Student: The target is UPF0102 protein BVG79_00261 from Rhodobacterales, and the binder is a 94-residue minibinder.
Target sequence: MTNGLRNTLQGAAAEDAVLRHYQALGANLLHRRWRGAGAEIDLILQHADLTLFVEVKSAPTFDRAAFALSPAQAQRIIRAADSYMAGRLQPTRLDLALVDGQGHVRVIENAFFI
Starting binder sequence: LREYIELFKSSDAKGVIKNLKKFKKKLKEKIKSFDPEFAKLLKKLLERMASSMEFLKEELENGESPFITYIIKQNAISAAEYQIDLIEEYEEKQ

Here is the predicted structure of the unmutated complex.
């Protein structure tokens, strides 16, 4: 199996694992793979008054989790999130959700600037 | 360094950007005596923080955005807390 195909299958399963993680915490799904401003946001969720923008990454380990998101990708996601908010003044958070090869989830809140 | 977290909390977005430059300078001075690999990690995190703030500043200049304004402050606080926590953990183990 090529790395590209394996990453695609892990990506779909990883998104499912992350969604379940947030739902267990009481968050509700608003959008999956939302497109705007030339980019895609993996998950958009609502938890109380907080709007959550989540990027999902598969990683074999969590050792270098802080650097899993490139600055260029973070900037594209920020612009897409800005477009989604469309001038609304509401609490928001940008999270990086990491999933290992066994489906374990770790969330780094506000990770886009680490 | 923790005084900067309170300073960011009490500042508007422009004040946060201005005070980030001071935080960067103080952090760079503090890490000079640290283990080289740890100092390298902190420097990389600090440069990401600074680069992200320049991006957000440019986005704000392109048009008013409540979202961009909000995350400038929240991300400065969160990133500073993360780096300060790492430093405090490191110093505790010395």
């Amino acid at each position: 199996m090529t790395n590209g195909l394996r990453n695609t299958l892990q990506g779909a399963a990883a998104e499912d694992a992350v969604l379940r993680h947030y739902q267990a915490l009481g968050a509700n799904l608003l959008h999956r793979r939302w497109r705007g401003a030339g980019a895609e946001i993996d998950l958009i969720l609502q938890h109380a008054d907080l709007t959550l923008f989540v990027e999902v990454k598969s990683a074999p380990t969590f050792d270098r989790a802080a650097f899993a998101l490139s600055p260029a990708q973070a900037q594209r996601i920020i612009r897409a999130a800005d477009s989604y908010m469309a001038g609304r003044l509401q609490p928001t958070r940008l999270d990086l959700a990491l999933v290992d090869g066994q489906g374990h989830v770790r969330v780094i809140e506000n990770a886009f600037f680490i | 360094l923790r005084e900067y977290i309170e300073l960011f909390k009490s500042s508007d977005a422009k004040g946060v950007i201005k005070n980030l430059k001071k935080f960067k300078k103080k952090l760079k001075e503090k890490i000079k005596s640290f283990d080289p690999e740890f100092a390298k990690l902190l420097k990389k995190l600090l440069e990401r923080m600074a680069s992200s703030m320049e991006f957000l500043k440019e986005e704000l200049e392109n048009g008013e955005s409540p979202f961009i304004t909000y995350i400038i402050k929240q991300n400065a606080i969160s990133a500073a807390e993360y780096q300060i926590d790492l430093i405090e953990e490191y110093e505790e183990k010395q």
Where do the two meet?

Tutor: Mostly through the binder's helices 3 and 4. On the target they face a helix carrying Phe67, Pro71, Gln75, Ile78, Arg79, Asp82 and Met85, strand residues including Thr92, Leu94 and Ile108, and the tail from Asn110 to Ile114. So the site is largely greasy, with charges at Arg79 and Asp82. Structures and outcomes here are all computed; no experiment backs them.

Student: The first variant is I68H. The binder's Ile68, on helix 4, rests against the target's Asp82. What does histidine do?

Tutor: The predicted effect is strongly negative. The model finds no placement it trusts, so there are no new contacts to read. A likely reason is that a polar ring replaces a purely greasy side chain in a packed spot. The baseline keeps Ile68.

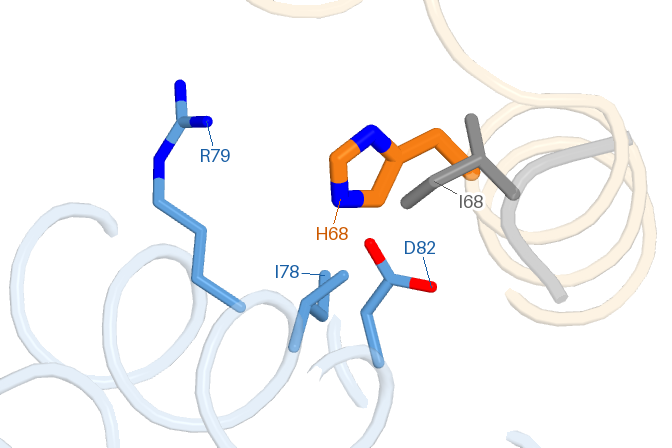
I68H with the target's Ile78, Arg79 and Asp82; the old side chain is gray, the new one orange and the target's residues blue. Here and below, any dashes link polar atoms that lie close in one sampled model; a bond that most other predictions lack is treated as absent in the text.

Student: Next is L41V/F55L, both on helix 3. The binder's Leu41 packs against the target's Phe67, while its Phe55 covers Gln75, Ile78 and Arg79. Both stay greasy but get smaller. Does that matter?

Tutor: It is predicted to be highly deleterious, again without a dependable pose. Lost bulk, and at 55 a lost aromatic ring, may leave the surface poorly filled. The two swaps come together, so neither can be blamed alone. The baseline is unchanged.

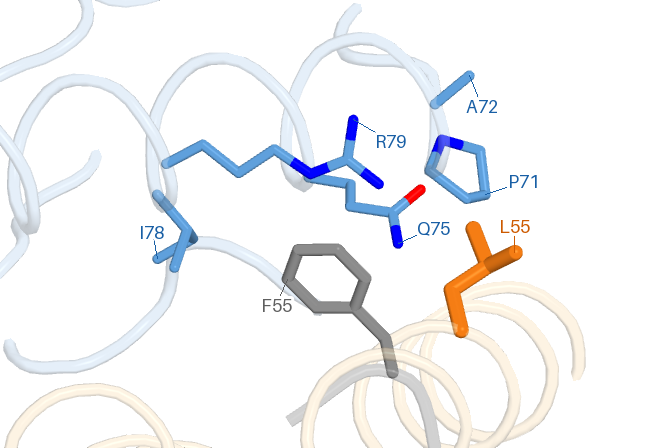
F55L with the target's Pro71, Ala72, Gln75, Ile78 and Arg79.

Student: L45F/L56R also changes helix 3. The binder's Leu45 packs against the target's Phe67, and its Leu56 only grazes Ile78 and Phe113. What happens?

Tutor: The modelled interface deteriorates badly, and its geometry can't be relied on. Arg56 would put a charge beside greasy Ile78 and Phe113, which is a plausible problem, but Phe45 may contribute too. Neither swap is kept.

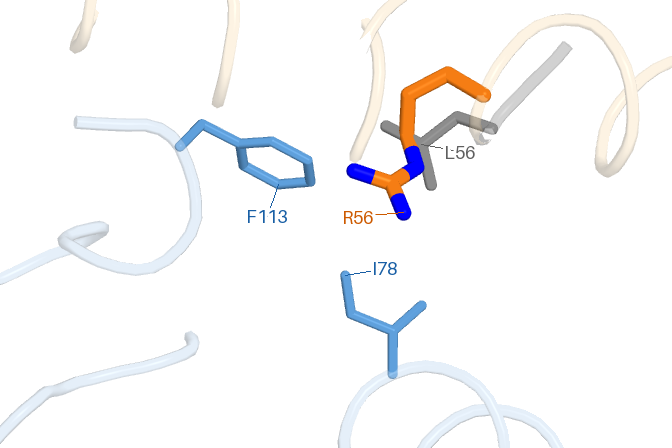
L56R, laid onto the earlier design's pose, with the target's Ile78 and Phe113.

Student: Then F67R/S78G, on helix 4. The binder's Phe67 sits deep in the contact, touching Phe53, Ile78, Ala81, Asp82, Met85, Thr92 and Leu94 of the target. Its Ser78 touches Asn110. Can arginine replace so well packed a ring?

Tutor: In the predictions, yes: the modelled interaction gets stronger, and both swaps carry forward. Arg67 keeps Asp82, Met85 and Thr92 and hydrogen-bonds to the backbone of Arg88 and Gln90. Gly78 retains only a light touch on Asn110 and Ala111. The likely gain is a positive charge near the target's negative Asp82, though the variant doesn't separate Arg67 from Gly78.

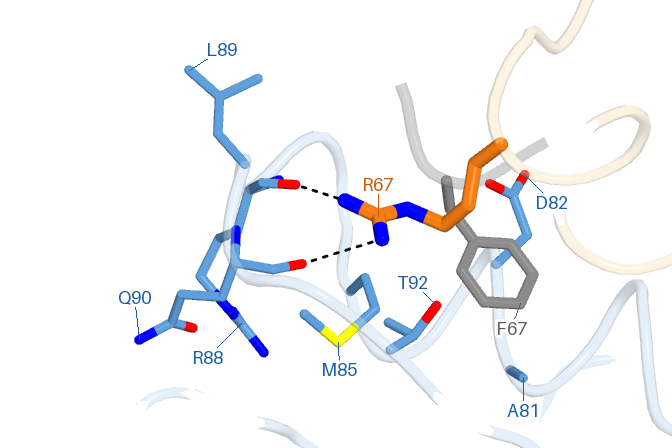
F67R with the target's Ala81, Asp82, Met85, Arg88, Leu89, Gln90 and Thr92.

Student: On that new baseline comes S52A/S65R. The binder's Ser52 skims the target's Phe113, and Ser65, in the loop before helix 4, hydrogen-bonds to Asp82. What changes?

Tutor: Very little; the pair is predicted to be neutral, and the baseline stays. Ala52 now packs on Phe113, but Arg65 loses the Asp82 bond and lies near the target's Arg79, a like charge. A small gain and a small loss may cancel.

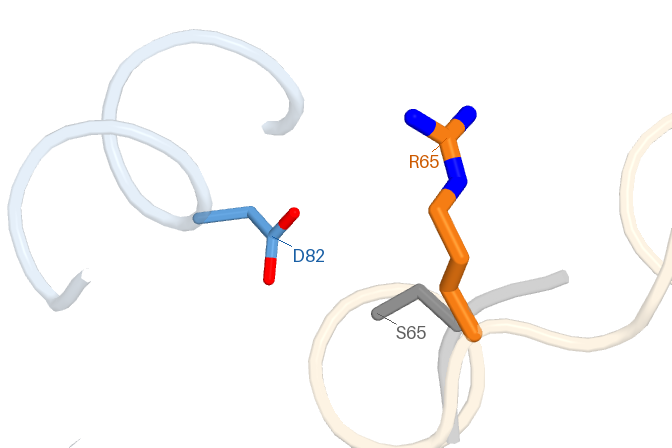
S65R with the target's Asp82.

Student: Y82S is a single swap near the end of helix 4. The binder's Tyr82 packs on the target's Ile108 and Ile114. Can something as small as serine hold that place?

Tutor: It is expected to hurt, by a large margin, and no believable pose emerges. Serine is too small to replace the broad ring against two isoleucines, which probably explains the drop. Tyr82 stays.

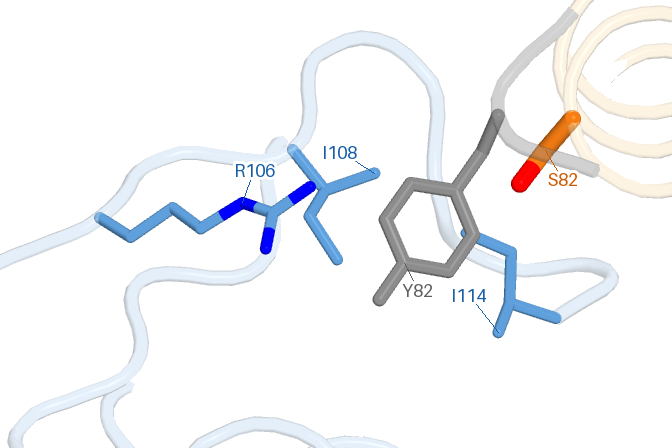
Y82S with the target's Arg106, Ile108 and Ile114.

Student: K44W/S65I makes two positions greasier. The binder's Lys44 lies along the target's Phe67, and Ser65 hydrogen-bonds to Asp82. Is more grease useful here?

Tutor: Not in this pairing: the predicted effect is severely negative, and the model can't settle the complex. Ile65 has no side-chain group to hydrogen-bond with Asp82, which may matter, but the variant can't apportion the harm between 65 and 44. Both residues revert.

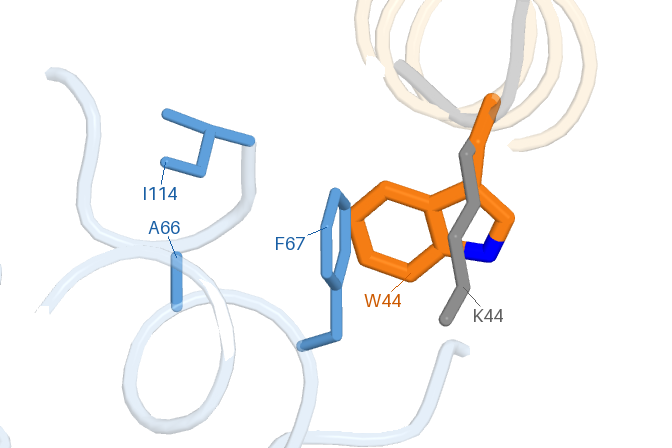
K44W, laid onto the earlier design's pose, with the target's Ala66, Phe67 and Ile114.

Student: R48N shortens a helix 3 side chain and removes its charge. The binder's Arg48 touches the target's Phe67, Phe113 and Ile114, and hydrogen-bonds to the backbone of Leu69 and Ile114. Is that reach needed?

Tutor: Apparently not. The modelled interface improves, and R48N joins the baseline. Asn48 gives up Phe67 and Leu69 but still packs on Phe113 and Ile114 and keeps the hydrogen bond to Ile114's backbone. Perhaps a compact, neutral polar residue suits this mostly greasy patch better than a long charged one. As a lone swap, it earns the credit itself.

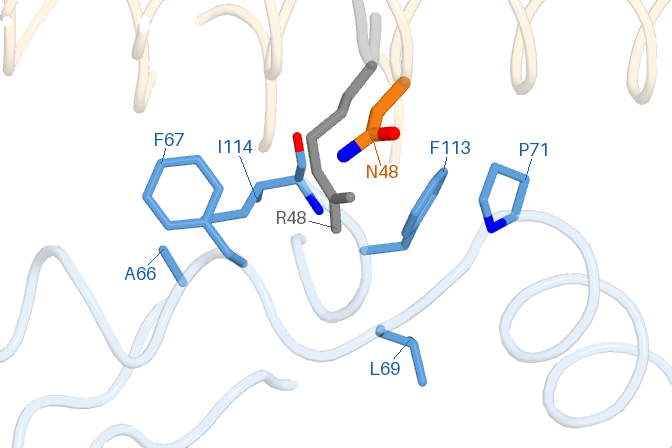
R48N with the target's Ala66, Phe67, Leu69, Pro71, Phe113 and Ile114.

Student: S51E/Y82I comes next. The binder's Ser51 packs on the target's Pro71, and Tyr82 on Ile108 and Ile114. Could isoleucine serve where serine was tried?

Tutor: The modelled interaction gets much weaker. Glu51 still meets Pro71, but Ile82 holds only Ile114. Elsewhere, the binder's Leu45 loses Ile114, and Asn48 trades the target's tail for Pro71. Ile82 is greasy but lacks the breadth of tyrosine's ring, a possible cause, with Glu51 as a second suspect. The baseline holds.

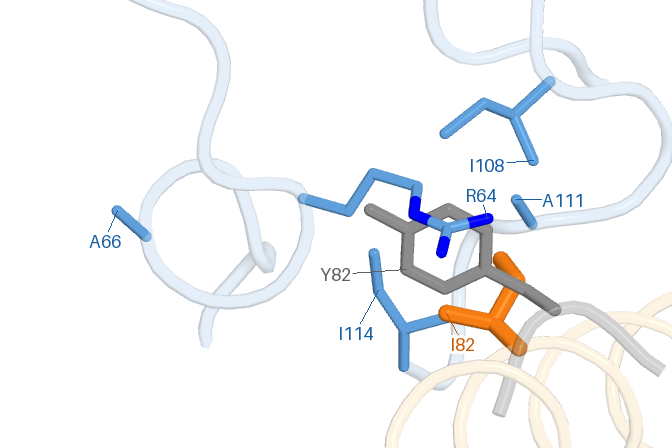
Y82I with the target's Arg64, Ala66, Ile108, Ala111 and Ile114.

Student: E64K reverses a charge in the loop before helix 4. The binder's Glu64 forms a salt bridge with the target's Arg79. What follows?

Tutor: The swap is predicted to be deleterious, plainly though not as drastically as some. Lys64 finds no steady partner, and the binder's Asn75 loses its contact with Ala111 and its bond to Phe113's backbone. Positive lysine can't pair with positive Arg79, which likely accounts for much of this. Glu64 remains.

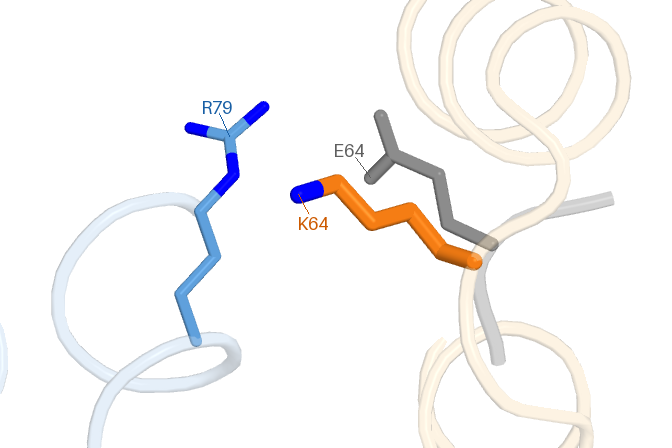
E64K with the target's Arg79.

Student: R67Y puts an aromatic ring back at 67. The baseline's Arg67 packs on the target's Asp82, Met85 and Thr92 and hydrogen-bonds to the backbone of Arg88 and Gln90. How does tyrosine compare?

Tutor: Far worse, as modelled. Tyr67 keeps all three packing partners and hydrogen-bonds to Thr92, but both backbone bonds go, and the binder's Ile68 slips off Ile78 and Arg79. Tyrosine also lacks the positive charge that suits Asp82, the probable reason. This single swap supports keeping Arg67.

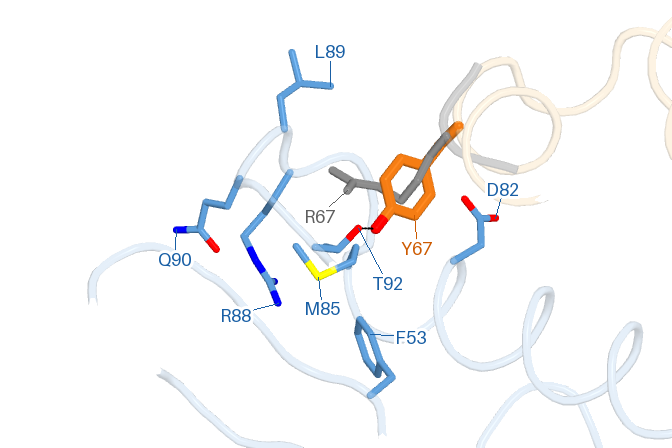
R67Y with the target's Phe53, Asp82, Met85, Arg88, Leu89, Gln90 and Thr92.

Student: Y82D returns to the binder's Tyr82, still packed on the target's Ile108 and Ile114. Now the replacement is small and negative. What is expected?

Tutor: It is expected to hurt greatly, and the pose is too uncertain to interpret. As with serine, the ring is gone, and a charge facing two isoleucines is unlikely to make up for it. The baseline keeps tyrosine.

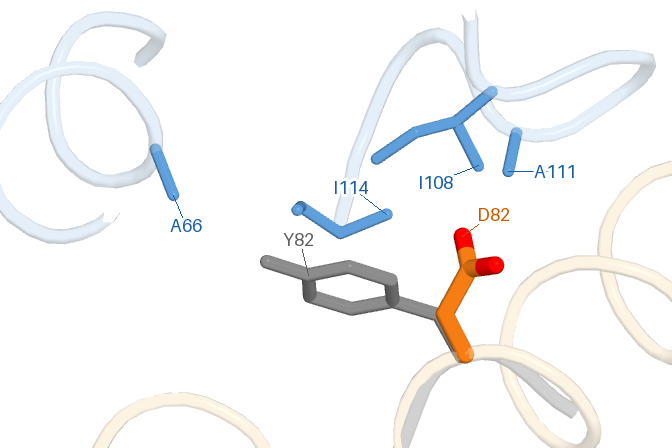
Y82D, laid onto the earlier design's pose, with the target's Ala66, Ile108, Ala111 and Ile114.

Student: K44Y/E64D pairs an aromatic with a shorter acid. The binder's Lys44 packs on the target's Phe67, and Glu64 bridges to Arg79. Does keeping the negative charge at 64 save it?

Tutor: No, the modelled interface deteriorates sharply. Tyr44 actually keeps Phe67 and adds a hydrogen bond to its backbone, but Asp64 has no steady contact and the whole pose shifts. Aspartate may be too short to reach Arg79. The swaps are joined, so that remains a guess, and neither is adopted.

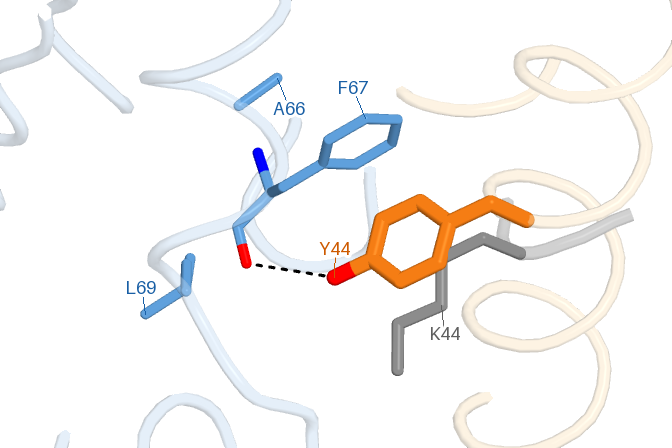
K44Y with the target's Ala66, Phe67 and Leu69.

Student: S65A/Q74N looks modest. The binder's Ser65 hydrogen-bonds to the target's Asp82, and Gln74 just brushes Asn110. Is it as mild as it looks?

Tutor: The predicted effect is strongly negative, with no usable pose. Ala65 can't make the side-chain bond to Asp82, yet S52A/S65R also lost that bond at no clear cost. The contacts therefore don't explain the size of this drop. Both residues stay as they were.

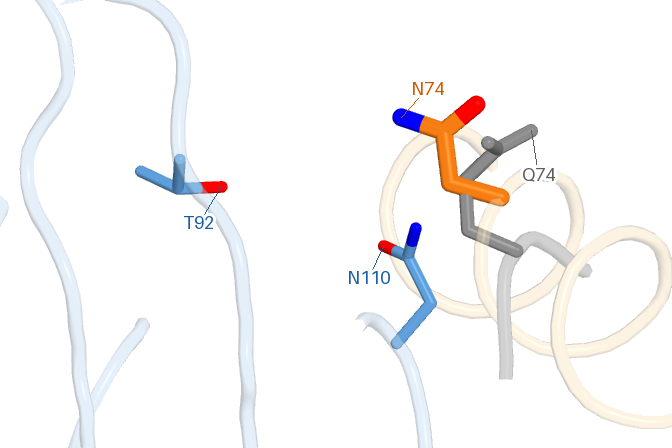
Q74N with the target's Thr92 and Asn110.

Student: E59N/R67S removes two charges. The binder's Glu59 bridges to the target's Arg79, while Arg67 packs on Asp82, Met85 and Thr92 and bonds to the backbone of Arg88 and Gln90. What is left?

Tutor: Less, and the modelled interaction gets weaker. Asn59 only skims Arg79, and Ser67 keeps just a hydrogen bond to Asp82. Losing both charge matches is a reasonable explanation, but their shares can't be told apart. The baseline stands.

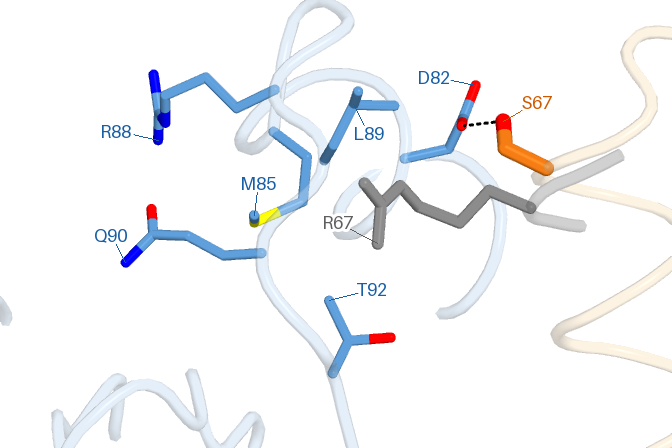
R67S with the target's Asp82, Met85, Arg88, Leu89, Gln90 and Thr92.

Student: E59A/N75D again breaks the link between the binder's Glu59 and the target's Arg79. It also changes Asn75, which packs on Ala111, Phe112 and Phe113 and bonds to the backbone of the last two. How does it fare?

Tutor: Much worse, by prediction. Ala59 has no steady contact, while Asp75 keeps its old partners and adds Asn110 and Ala111's backbone. The lost salt bridge at 59 fits the result, but a new charge at 75 can't be cleared. Neither swap advances.

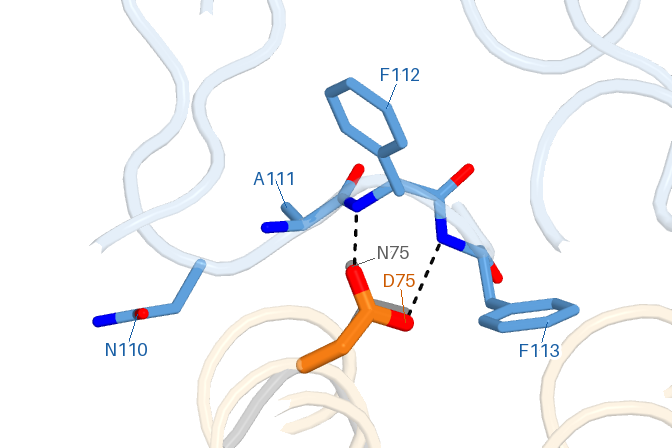
N75D with the target's Asn110, Ala111, Phe112 and Phe113.

Student: I71Y/N75S stays on helix 4. The binder's Ile71 packs on the target's Ile78 and Leu94, and Asn75 holds the tail as before. Which way does it go?

Tutor: Strongly downward in the predictions. Tyr71 keeps its partners and adds Ala81 and Asp82, but Ser75 retains only Phe113 and loses both backbone bonds. Serine's shorter side chain may let go of the tail, though the pair doesn't prove which swap does the damage. The baseline keeps Ile71 and Asn75.

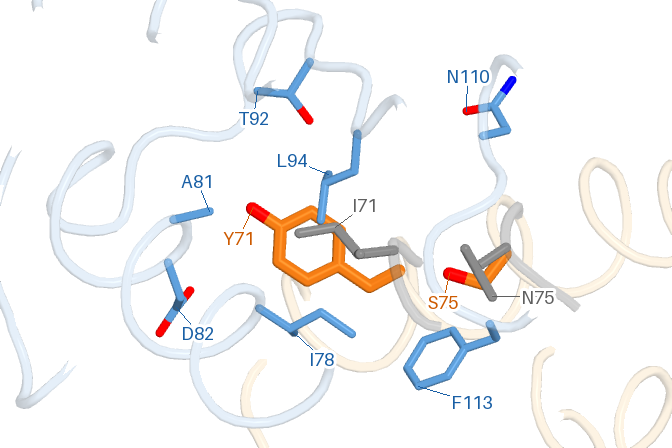
I71Y and N75S with the target's Ile78, Ala81, Asp82, Thr92, Leu94, Asn110 and Phe113.

Student: S52F/F55W adds bulk to helix 3. The binder's Ser52 skims the target's Phe113, and Phe55 covers Gln75, Ile78 and Arg79. Does a bigger surface help?

Tutor: It is predicted to be deleterious, to a clear degree. Phe52 does pack on Ile78 and Phe113, but Trp55 loses Arg79. Crowding by two larger rings is possible, but the contacts alone don't settle it. Both swaps are dropped.

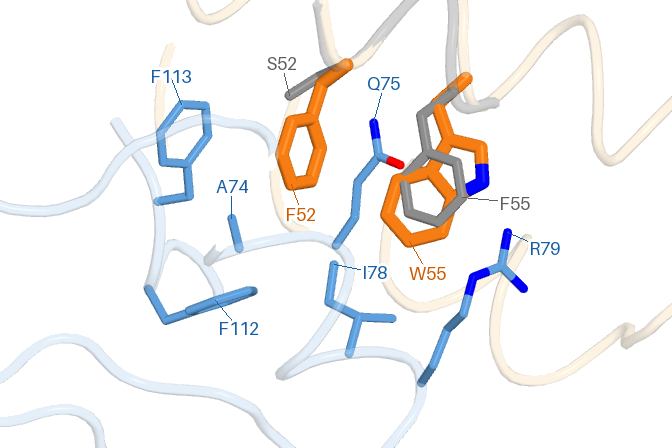
S52F and F55W with the target's Ala74, Gln75, Ile78, Arg79, Phe112 and Phe113.

Student: L45M/I71Y brings Tyr71 back with a different partner. In the baseline, the binder's Leu45 packs on the target's Ile114, and Ile71 on Ile78 and Leu94. Does the company matter?

Tutor: It seems to: this pair is expected to help, and both swaps enter the baseline. Met45 packs on Phe67, while Tyr71 reaches Ile78, Ala81, Asp82, Thr92 and Leu94 and hydrogen-bonds to Thr92. Tyrosine's ring and hydroxyl suit this mix of greasy and polar neighbors, a likely source of the gain, though Met45 may share it.

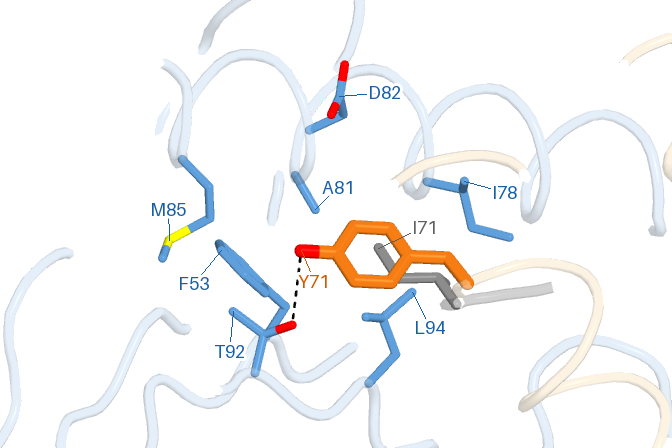
I71Y with the target's Phe53, Ile78, Ala81, Asp82, Met85, Thr92 and Leu94.

Student: So which design ends up best overall?

Tutor: This one, with R48N, F67R, S78G, L45M and I71Y together, predicted to be far better than the start.
Final binder sequence: LREYIELFKSSDAKGVIKNLKKFKKKLKEKIKSFDPEFAKLLKKMLENMASSMEFLKEELENGESPRITYYIKQNAIGAAEYQIDLIEEYEEKQ

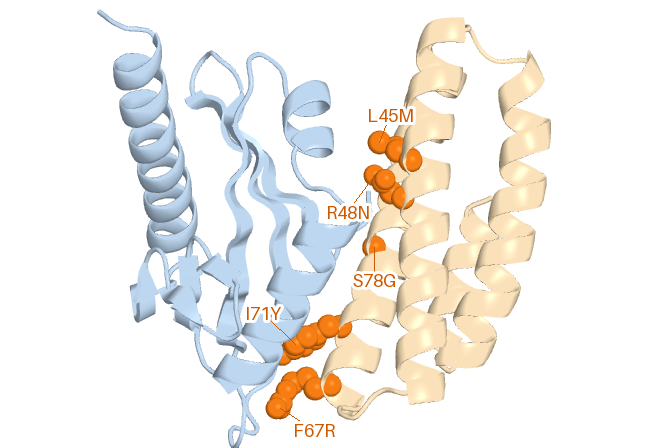
The whole final complex, with the target pale blue, the binder pale orange and the side chains that differ from the start as orange spheres.

Student: What, then, does this target want from a binder?

Tutor: The predictions favor matching each patch. At 82, keep tyrosine against the target's Ile108 and Ile114: serine and aspartate fail alone, and isoleucine fails alongside S51E. At 67, favor arginine near Asp82; tyrosine is far worse by itself, and serine does poorly in a pair. At 68, keep isoleucine rather than histidine.

Student: And the other positions?

Tutor: At 71, tyrosine looks useful beside Ile78, Leu94 and Thr92, but only with Met45 and Asn75 in place; it fails when paired with N75S. Asn75 seems worth keeping for its grip on the tail. At 48, compact asparagine beats arginine. Near the target's Arg79, keep glutamate at 59 and 64: lysine at 64 hurts alone, while the evidence at 59 comes only from pairs. On helix 3, Phe55 is best left alone, since smaller and larger replacements both fall in pairs, and Lys44 does better than either aromatic tried, with the same caveat. At 65, arginine is tolerated but alanine and isoleucine sit in failing pairs, so a polar residue looks safer. Above all, avoid shrinking the ring at 82, placing positive charge against Arg79, or assuming that more bulk or more contacts means stronger predicted binding.